Fitting a minibinder to a glutathione transferase

The site on glutathione transferase from Acrobeloides nanus posed a problem of mixed chemistry. Aromatic and aliphatic side chains lay beside charged and hydroxyl-bearing ones, so a binder had to cover greasy surface while compensating any polar groups it cut off from water.

The target sequence was: MILGLAGQDDFESAYLDSIADAQKDFYLEVEPYYCACGYGEGDKEKFHKDLFTPAAKRHLPIIEKMLKQSGYGFYAPGGLSWVDFFMAEQTHTFSGFDPETYKQYPEILKHKERVYNLPQLKDYIKSRKQTPT

The starting minibinder, 71 residues long, was: VDEEKILKMLKKVAKYMADQPDERADRVMELILTQYADGNEEVKKKNRKKFKKILKIAKKEDKIKKLLKKL

Structure prediction before any mutation:
Amino acid sequence: MILGLAGQDDFESAYLDSIADAQKDFYLEVEPYYCACGYGEGDKEKFHKDLFTPAAKRHLPIIEKMLKQSGYGFYAPGGLSWVDFFMAEQTHTFSGFDPETYKQYPEILKHKERVYNLPQLKDYIKSRKQTPT
Amino acid sequence: VDEEKILKMLKKVAKYMADQPDERADRVMELILTQYADGNEEVKKKNRKKFKKILKIAKKEDKIKKLLKKL
């Protein structure tokens, strides 16, 4: 649904913003852990314990609830939208850094797999360069 | 009309990615553009160029906003 990626109307567009805000809040809170895992910057074990683990316990249940509320397996009630790619990339990155934490949130993992298995994306996902991030 | 909707979406995504690394922004946008293009590589290239310009502007705006808050 190409026209639906941006939201179907102004109300849904504002709803998509709220989902993206939730991702941004989580990312900014854990950014030092992202940099440690992806670029070797700082103390990875300290940032995992002091930043990532507590932030994941606060944010991931809320994010999983947002996903469940849609009823479709995509974040927006209207179906696939740009926030799904935004959220799927976050899940891909951080579940790679900390798979044990993400095992506790199976709906978030299923969503990432659902997005990554979209027919239009299959070749790109298979061929793109693999990175720690 | 489609052109206006895609441009509005690219601007919005760029705004949310402005304070994240370029590598991460590029990967998110590649997923979106690949889905949108649905096999049309010309459409994908055109919108990638647009996104790169928009992201550069969004990053400058974010940097300026952060500096002004420190005043």

All structures and effects on binding came from a predictive model's assessment of the interface, and none was measured.

The binder laid its first two helices across the target's Trp82, Phe85 and Phe86, with the connecting loop near the target's Tyr27. Each mutant was made from the best design so far, the incumbent, and its mutations were kept only if it ranked higher. Below, mutated positions belong to the binder and their contact partners to the target.

The first mutant combined Glu23Asp and Arg27Lys in helix 2. Glu23 had hydrogen-bonded to the target's Tyr39 and Thr133, while Arg27 had formed a salt bridge with Glu89 and hydrogen bonds to Thr131 and Thr133. Predicted target engagement was comparable to that of the starting design, which stayed. Asp23 added a bond to Tyr34, and Lys27 kept the threonine bonds without the salt bridge, suggesting that similar polar groups could substitute here.

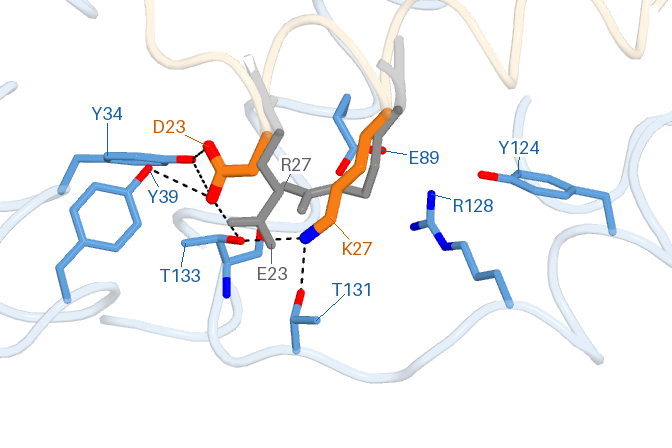
Arg27Lys and Glu23Asp are shown near the target's Tyr39, Glu89 and Thr133, with old side chains gray, new ones orange and target residues blue. The close-ups each come from a single predicted structure, whose polar contacts are dashed; some don't hold up in repeat predictions, and the text doesn't count them.

Next came Asp19Tyr in the loop and Glu23His. Asp19 had made a salt bridge with the target's Lys24, and Glu23 had bonded to Tyr39 and Thr133. This pair tended to improve modelled binding, and the mutant became the incumbent. Tyr19 lay against Lys24, Tyr27 and Leu28, while His23 rested on Thr133 and bonded to it. A ring covering nonpolar surface may have been worth more than an exposed salt bridge, although neither mutation was tested alone.

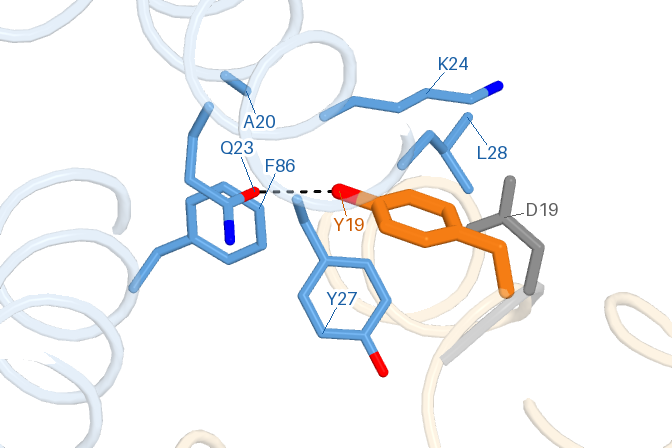
Asp19Tyr is shown with the target's Lys24, Tyr27 and Leu28.

Tyr16Ile in helix 1 was paired with Thr34Gly in helix 2. Tyr16 had touched the target's Ala20, Trp82 and Phe86 and hydrogen-bonded to Asp21, and Thr34 had touched Leu121. Against the incumbent, the prediction was a likely tie, so neither was kept. Ile16 lost Asp21 but retained the nonpolar partners, and Gly34 only grazed the target. The tyrosine's hydrogen bond therefore seemed dispensable.

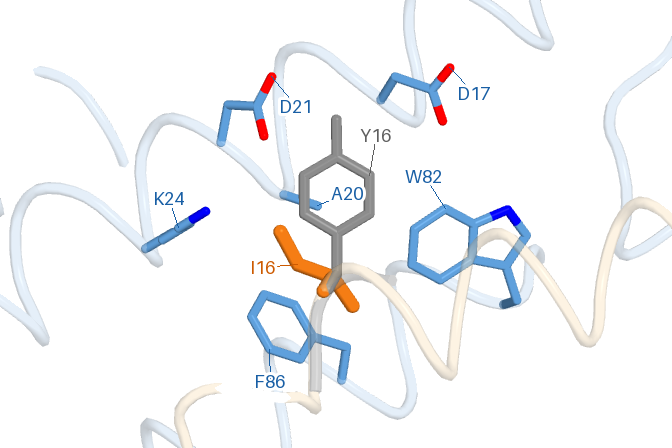
Tyr16Ile is shown among the target's Ala20, Asp21, Trp82 and Phe86.

Met17Leu and Arg27Met changed a helix 1 residue resting on the target's Phe86 and the arginine that engaged Glu89, Thr131 and Thr133. Predicted affinity was lower than the incumbent's. Leu17 still reached Phe86, but Met27 merely leaned on Glu89. Leaving that carboxylate and the threonines without their polar partner was a plausible cost.

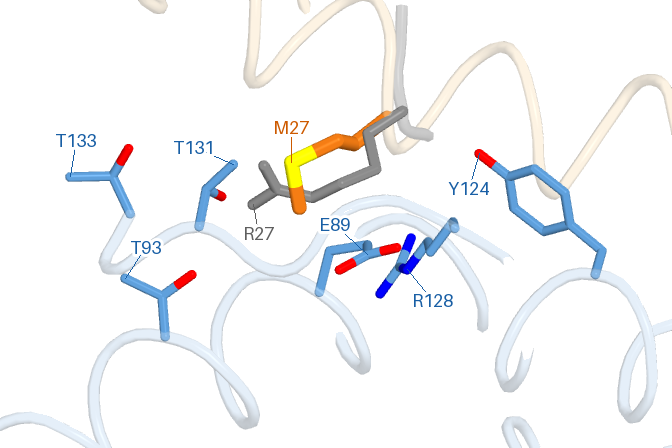
Arg27Met is shown with the target's Glu89, Arg128, Thr131 and Thr133.

Leu31Ile and Gln35Lys both lay in helix 2. Leu31 had nestled among the target's Phe85, Glu89, Leu121, Tyr124 and Ile125, while Gln35 had touched Leu80 and Phe85 and bonded to Gln120. Computed engagement was comparable, and the incumbent stood. Ile31 occupied much the same patch, and Lys35 lay along Phe85, Leu118, Gln120 and Leu121. Packing by the lysine's carbon chain perhaps offset the lost hydrogen bond.

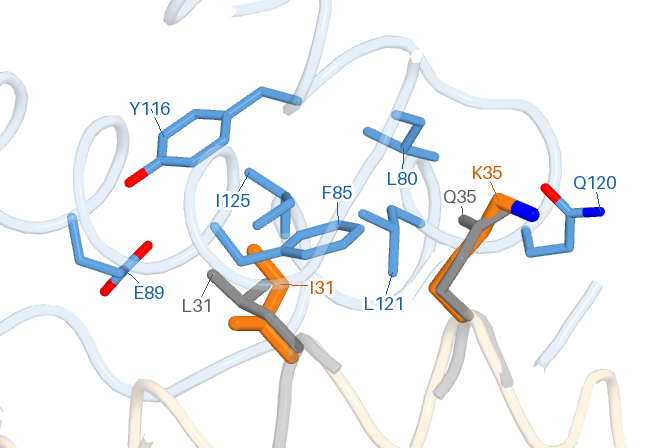
Leu31Ile and Gln35Lys are shown against the target's Phe85, Gln120, Leu121 and Ile125.

Val28Ile and Gln35Glu followed in the same helix. Val28 had sat on the target's Phe86 and Glu89, and Gln35 beside Leu80, Phe85 and Gln120. These mutations tended to worsen predicted binding. Ile28 kept the same partners, whereas Glu35 reached Leu5 but lost the bond to Gln120. A carboxylate in such greasy surroundings was probably costly, though the bulkier Ile28 may have contributed.

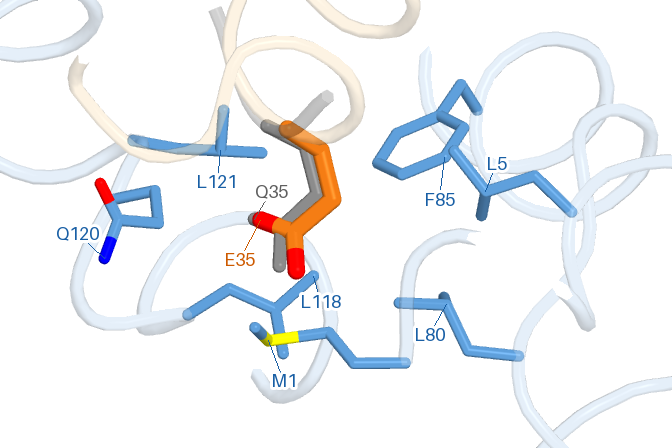
Gln35Glu is shown with the target's Leu5, Leu80, Phe85 and Gln120.

Tyr16Leu came with Arg24Leu in helix 2. Tyr16 had spanned the target's Ala20, Asp21, Trp82 and Phe86, while Arg24 had touched Tyr34 and bonded to Thr93 and the Thr133 backbone. Against the incumbent, the mutant likely lost on modelled binding. Leu16 kept the nonpolar contacts, but Leu24 retained only Tyr34. Since isoleucine had been tolerated at position 16, the arginine's missing hydrogen bonds seemed the likelier cause.

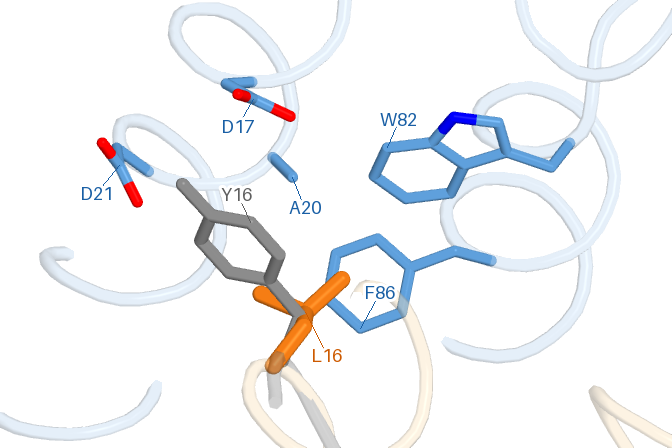
Tyr16Leu is shown beside the target's Ala20, Trp82 and Phe86.

Ile6Val and Glu30Asp shortened a side chain in each interface helix. Ile6 had touched the target's Ile2, and Glu30 its Tyr124. Expected affinity was similar to the incumbent's, and neither mutation was adopted. Val6 had no lasting contact, while Asp30 still met Tyr124, which suggested that little depended on the extra length.

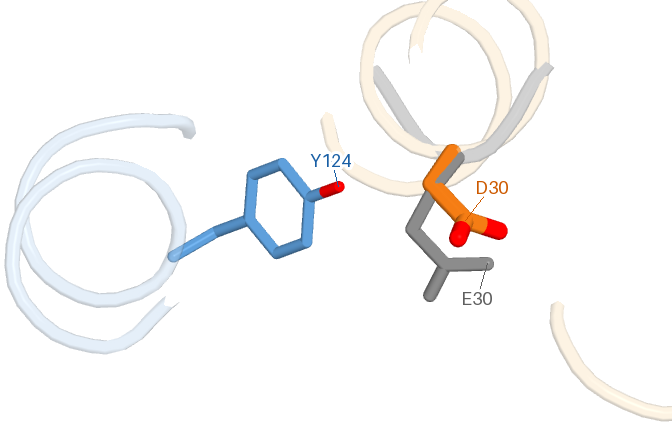
Glu30Asp is shown next to the target's Tyr124.

Ile6His and Met17Phe put rings into helix 1, where the old residues had touched the target's Ile2 and Phe86, respectively. Predicted engagement was greatly reduced relative to the incumbent. His6 found no stable partner, Phe17 stayed on Phe86, and the binder's Pro21 lost the target's Tyr34. The rigid phenyl ring may have disturbed nearby packing, but the contacts did not explain so large a drop.

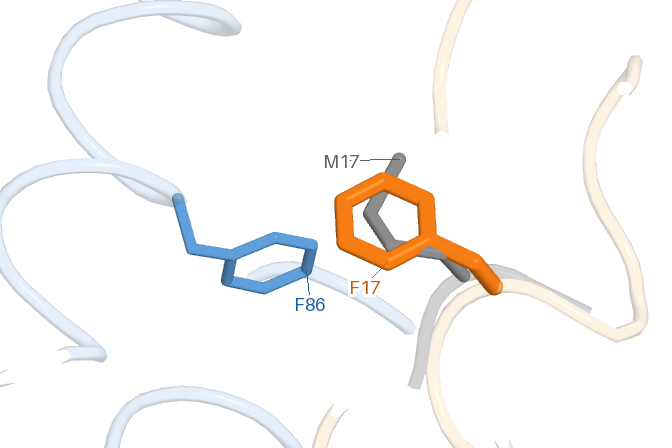
Met17Phe is shown next to the target's Phe86.

Met9Gln in helix 1 accompanied Arg27Leu. Met9 had lain against the target's Ile2, Leu5 and Trp82, and Arg27 had engaged Glu89, Thr131 and Thr133. The pair tended to worsen computed binding severely. Gln9 touched only Ala6, and Leu27 only Tyr124. Both changes looked mismatched, one bringing an amide to a greasy patch and the other a hydrocarbon to a polar one, and their costs could not be separated.

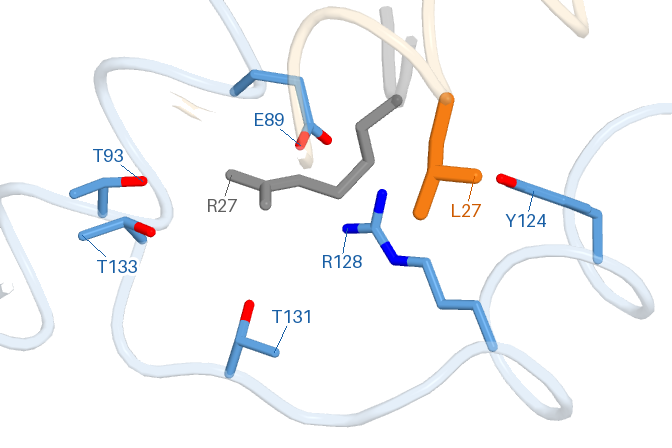
Arg27Leu is shown with the target's Glu89, Tyr124, Thr131 and Thr133.

Tyr16Trp and His23Ile replaced the tyrosine beside the target's Asp21, Trp82 and Phe86 and the histidine bonded to its Thr133. Against the incumbent, a loss in binding was predicted. Trp16 spread across more of the target and bonded to Asp17, while Ile23 only brushed its neighbours. Losing the polar contact at position 23 may have mattered, or the indole may have been too bulky.

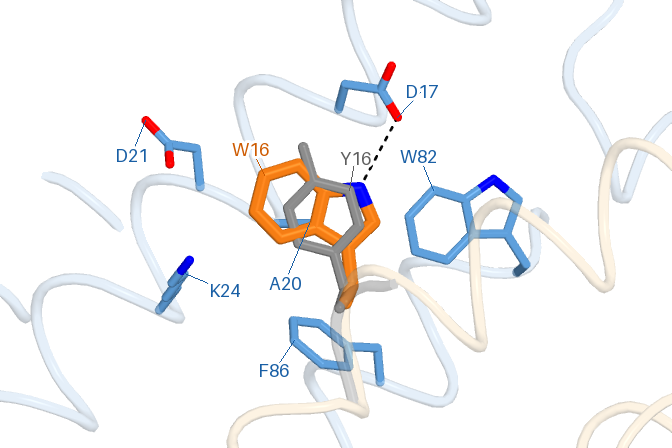
Tyr16Trp is shown among the target's Asp17, Lys24, Trp82 and Phe86.

Tyr16Ile then returned alongside Ile32Ser in helix 2. Tyr16 had covered the target's Ala20, Asp21, Trp82 and Phe86, and Ile32 its Trp82 and Phe85. Predicted affinity was far lower than the incumbent's. Ile16 kept the nonpolar partners, but Ser32 lost Trp82 and the binder shifted on the target. Because Tyr16Ile had earlier been part of a tie, suspicion fell on the small, polar serine facing aromatic rings.

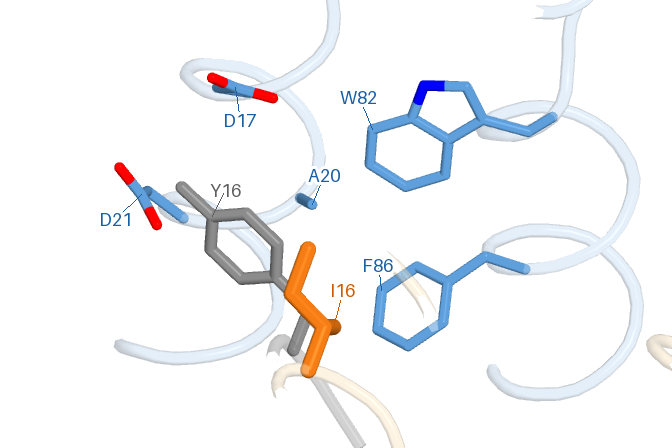
Tyr16Ile is shown with the target's Ala20, Asp21, Trp82 and Phe86.

Tyr16Ala was combined with Gln35His. Tyr16 had bonded to the target's Asp21 while touching Ala20, Trp82 and Phe86, and Gln35 had bonded to Gln120 while touching Leu80 and Phe85. Modelled engagement improved, making this mutant the incumbent. Ala16 still met Trp82 and Phe86. His35 preserved the Gln120 bond and the packing, and added Leu118 and Leu121. The imidazole plausibly suited this mixed surface, and alanine may have eased the fit, but the credit could not be divided.

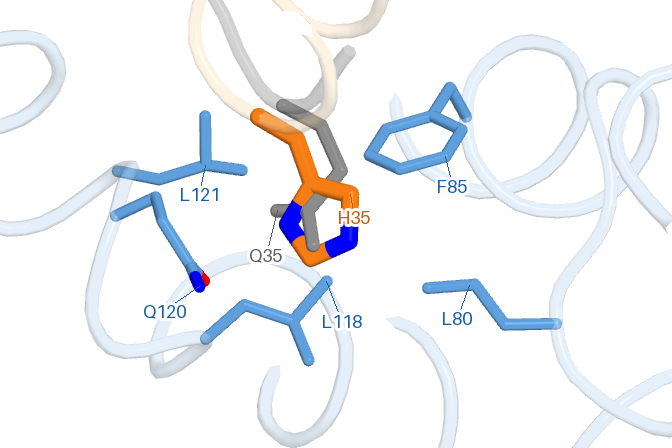
Gln35His is shown among the target's Leu80, Phe85, Leu118, Gln120 and Leu121.

Lys12Tyr in helix 1 came with Val28Tyr. Lys12 had bonded to the target's Ser13, paired with Asp17 and touched Trp82, while Val28 had sat on Phe86 and Glu89. These tyrosines tended to make predicted binding much worse. Tyr12 kept its neighbours but lost the polar bonds, and Tyr28 added a bond to Gln90. Crowding at position 28 was one possible cause, and the lost lysine interactions another.

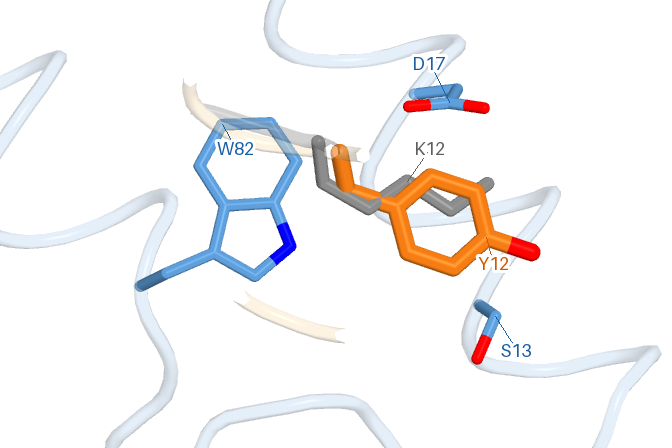
Lys12Tyr is shown with the target's Ser13, Asp17 and Trp82.

Arg24Gln was paired with Lys69Arg. Arg24 had engaged the target's Tyr34, Thr93 and Thr133, whereas Lys69, in helix 3, had no persistent partner. Against the incumbent, the mutant likely tied on computed binding and was set aside. Arg69 stayed out of the interface, and Gln24 kept the hydrogen bond to Thr93. Taken with the leucine result, this suggested that position 24 needed hydrogen bonding more than charge.

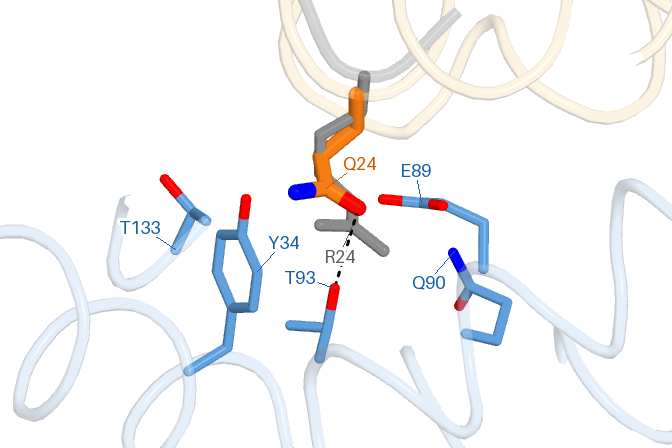
Arg24Gln is shown with the target's Tyr34, Thr93 and Thr133.

Lys12Gln and Glu30Arg altered the lysine that met the target's Ser13, Asp17 and Trp82 and the glutamate beside its Tyr124. Predicted affinity was similar, so the incumbent remained. Gln12 hydrogen-bonded to Trp82, and Arg30 to Tyr124. The Asp17 salt bridge thus appeared replaceable, which pointed toward Val28Tyr as the larger problem in the double tyrosine mutant.

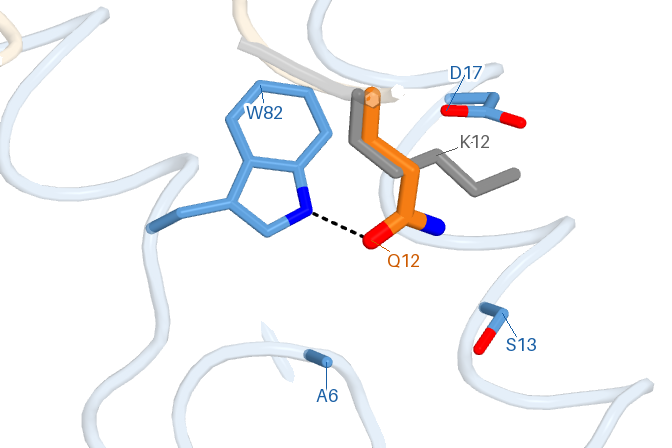
Lys12Gln is shown near the target's Ala6, Ser13, Asp17 and Trp82.

The best design overall carried Tyr16Ala, Asp19Tyr, Glu23His and Gln35His. It ranked far above the start in predicted binding, and its interface was modelled with confidence. Its sequence was: VDEEKILKMLKKVAKAMAYQPDHRADRVMELILTHYADGNEEVKKKNRKKFKKILKIAKKEDKIKKLLKKL

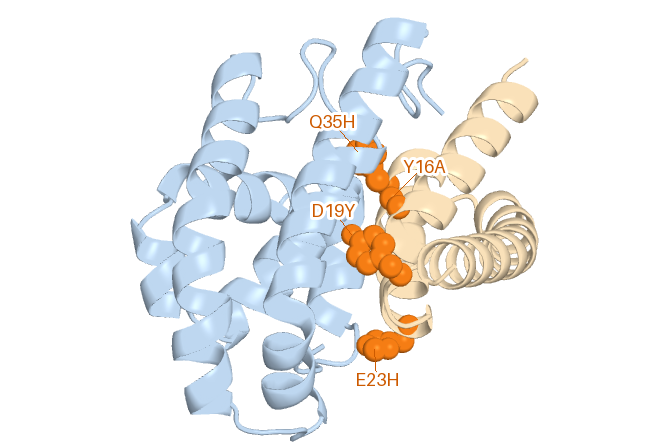
The whole complex is shown with the target pale blue, the binder pale orange and the side chains changed from the start as orange spheres.

Because mutations came in pairs, the preferences at single positions remained inferences. The predictions favored a nonpolar core, with the binder's Met9, Val13, Met17, Val28, Leu31 and Ile32 covering the target's Trp82, Phe85 and Phe86. Alanine sufficed at binder position 16. Around that core, they favored the binder's Tyr19 against the target's Lys24 and Tyr27, and its His35 packed among the target's leucines while bonding to Gln120.

Facing the target's Glu89, Thr93, Thr131 and Thr133, the predictions favored hydrogen-bonding side chains at binder positions 23 and 24, and arginine or lysine at 27. Binder positions 30, 34 and 69 tolerated the changes tried. The binder changes to avoid, on this computed evidence, were nonpolar side chains at 23, 24 or 27, polar ones at 9 or 32, aromatic rings at 17 or 28, and a negative charge at 35.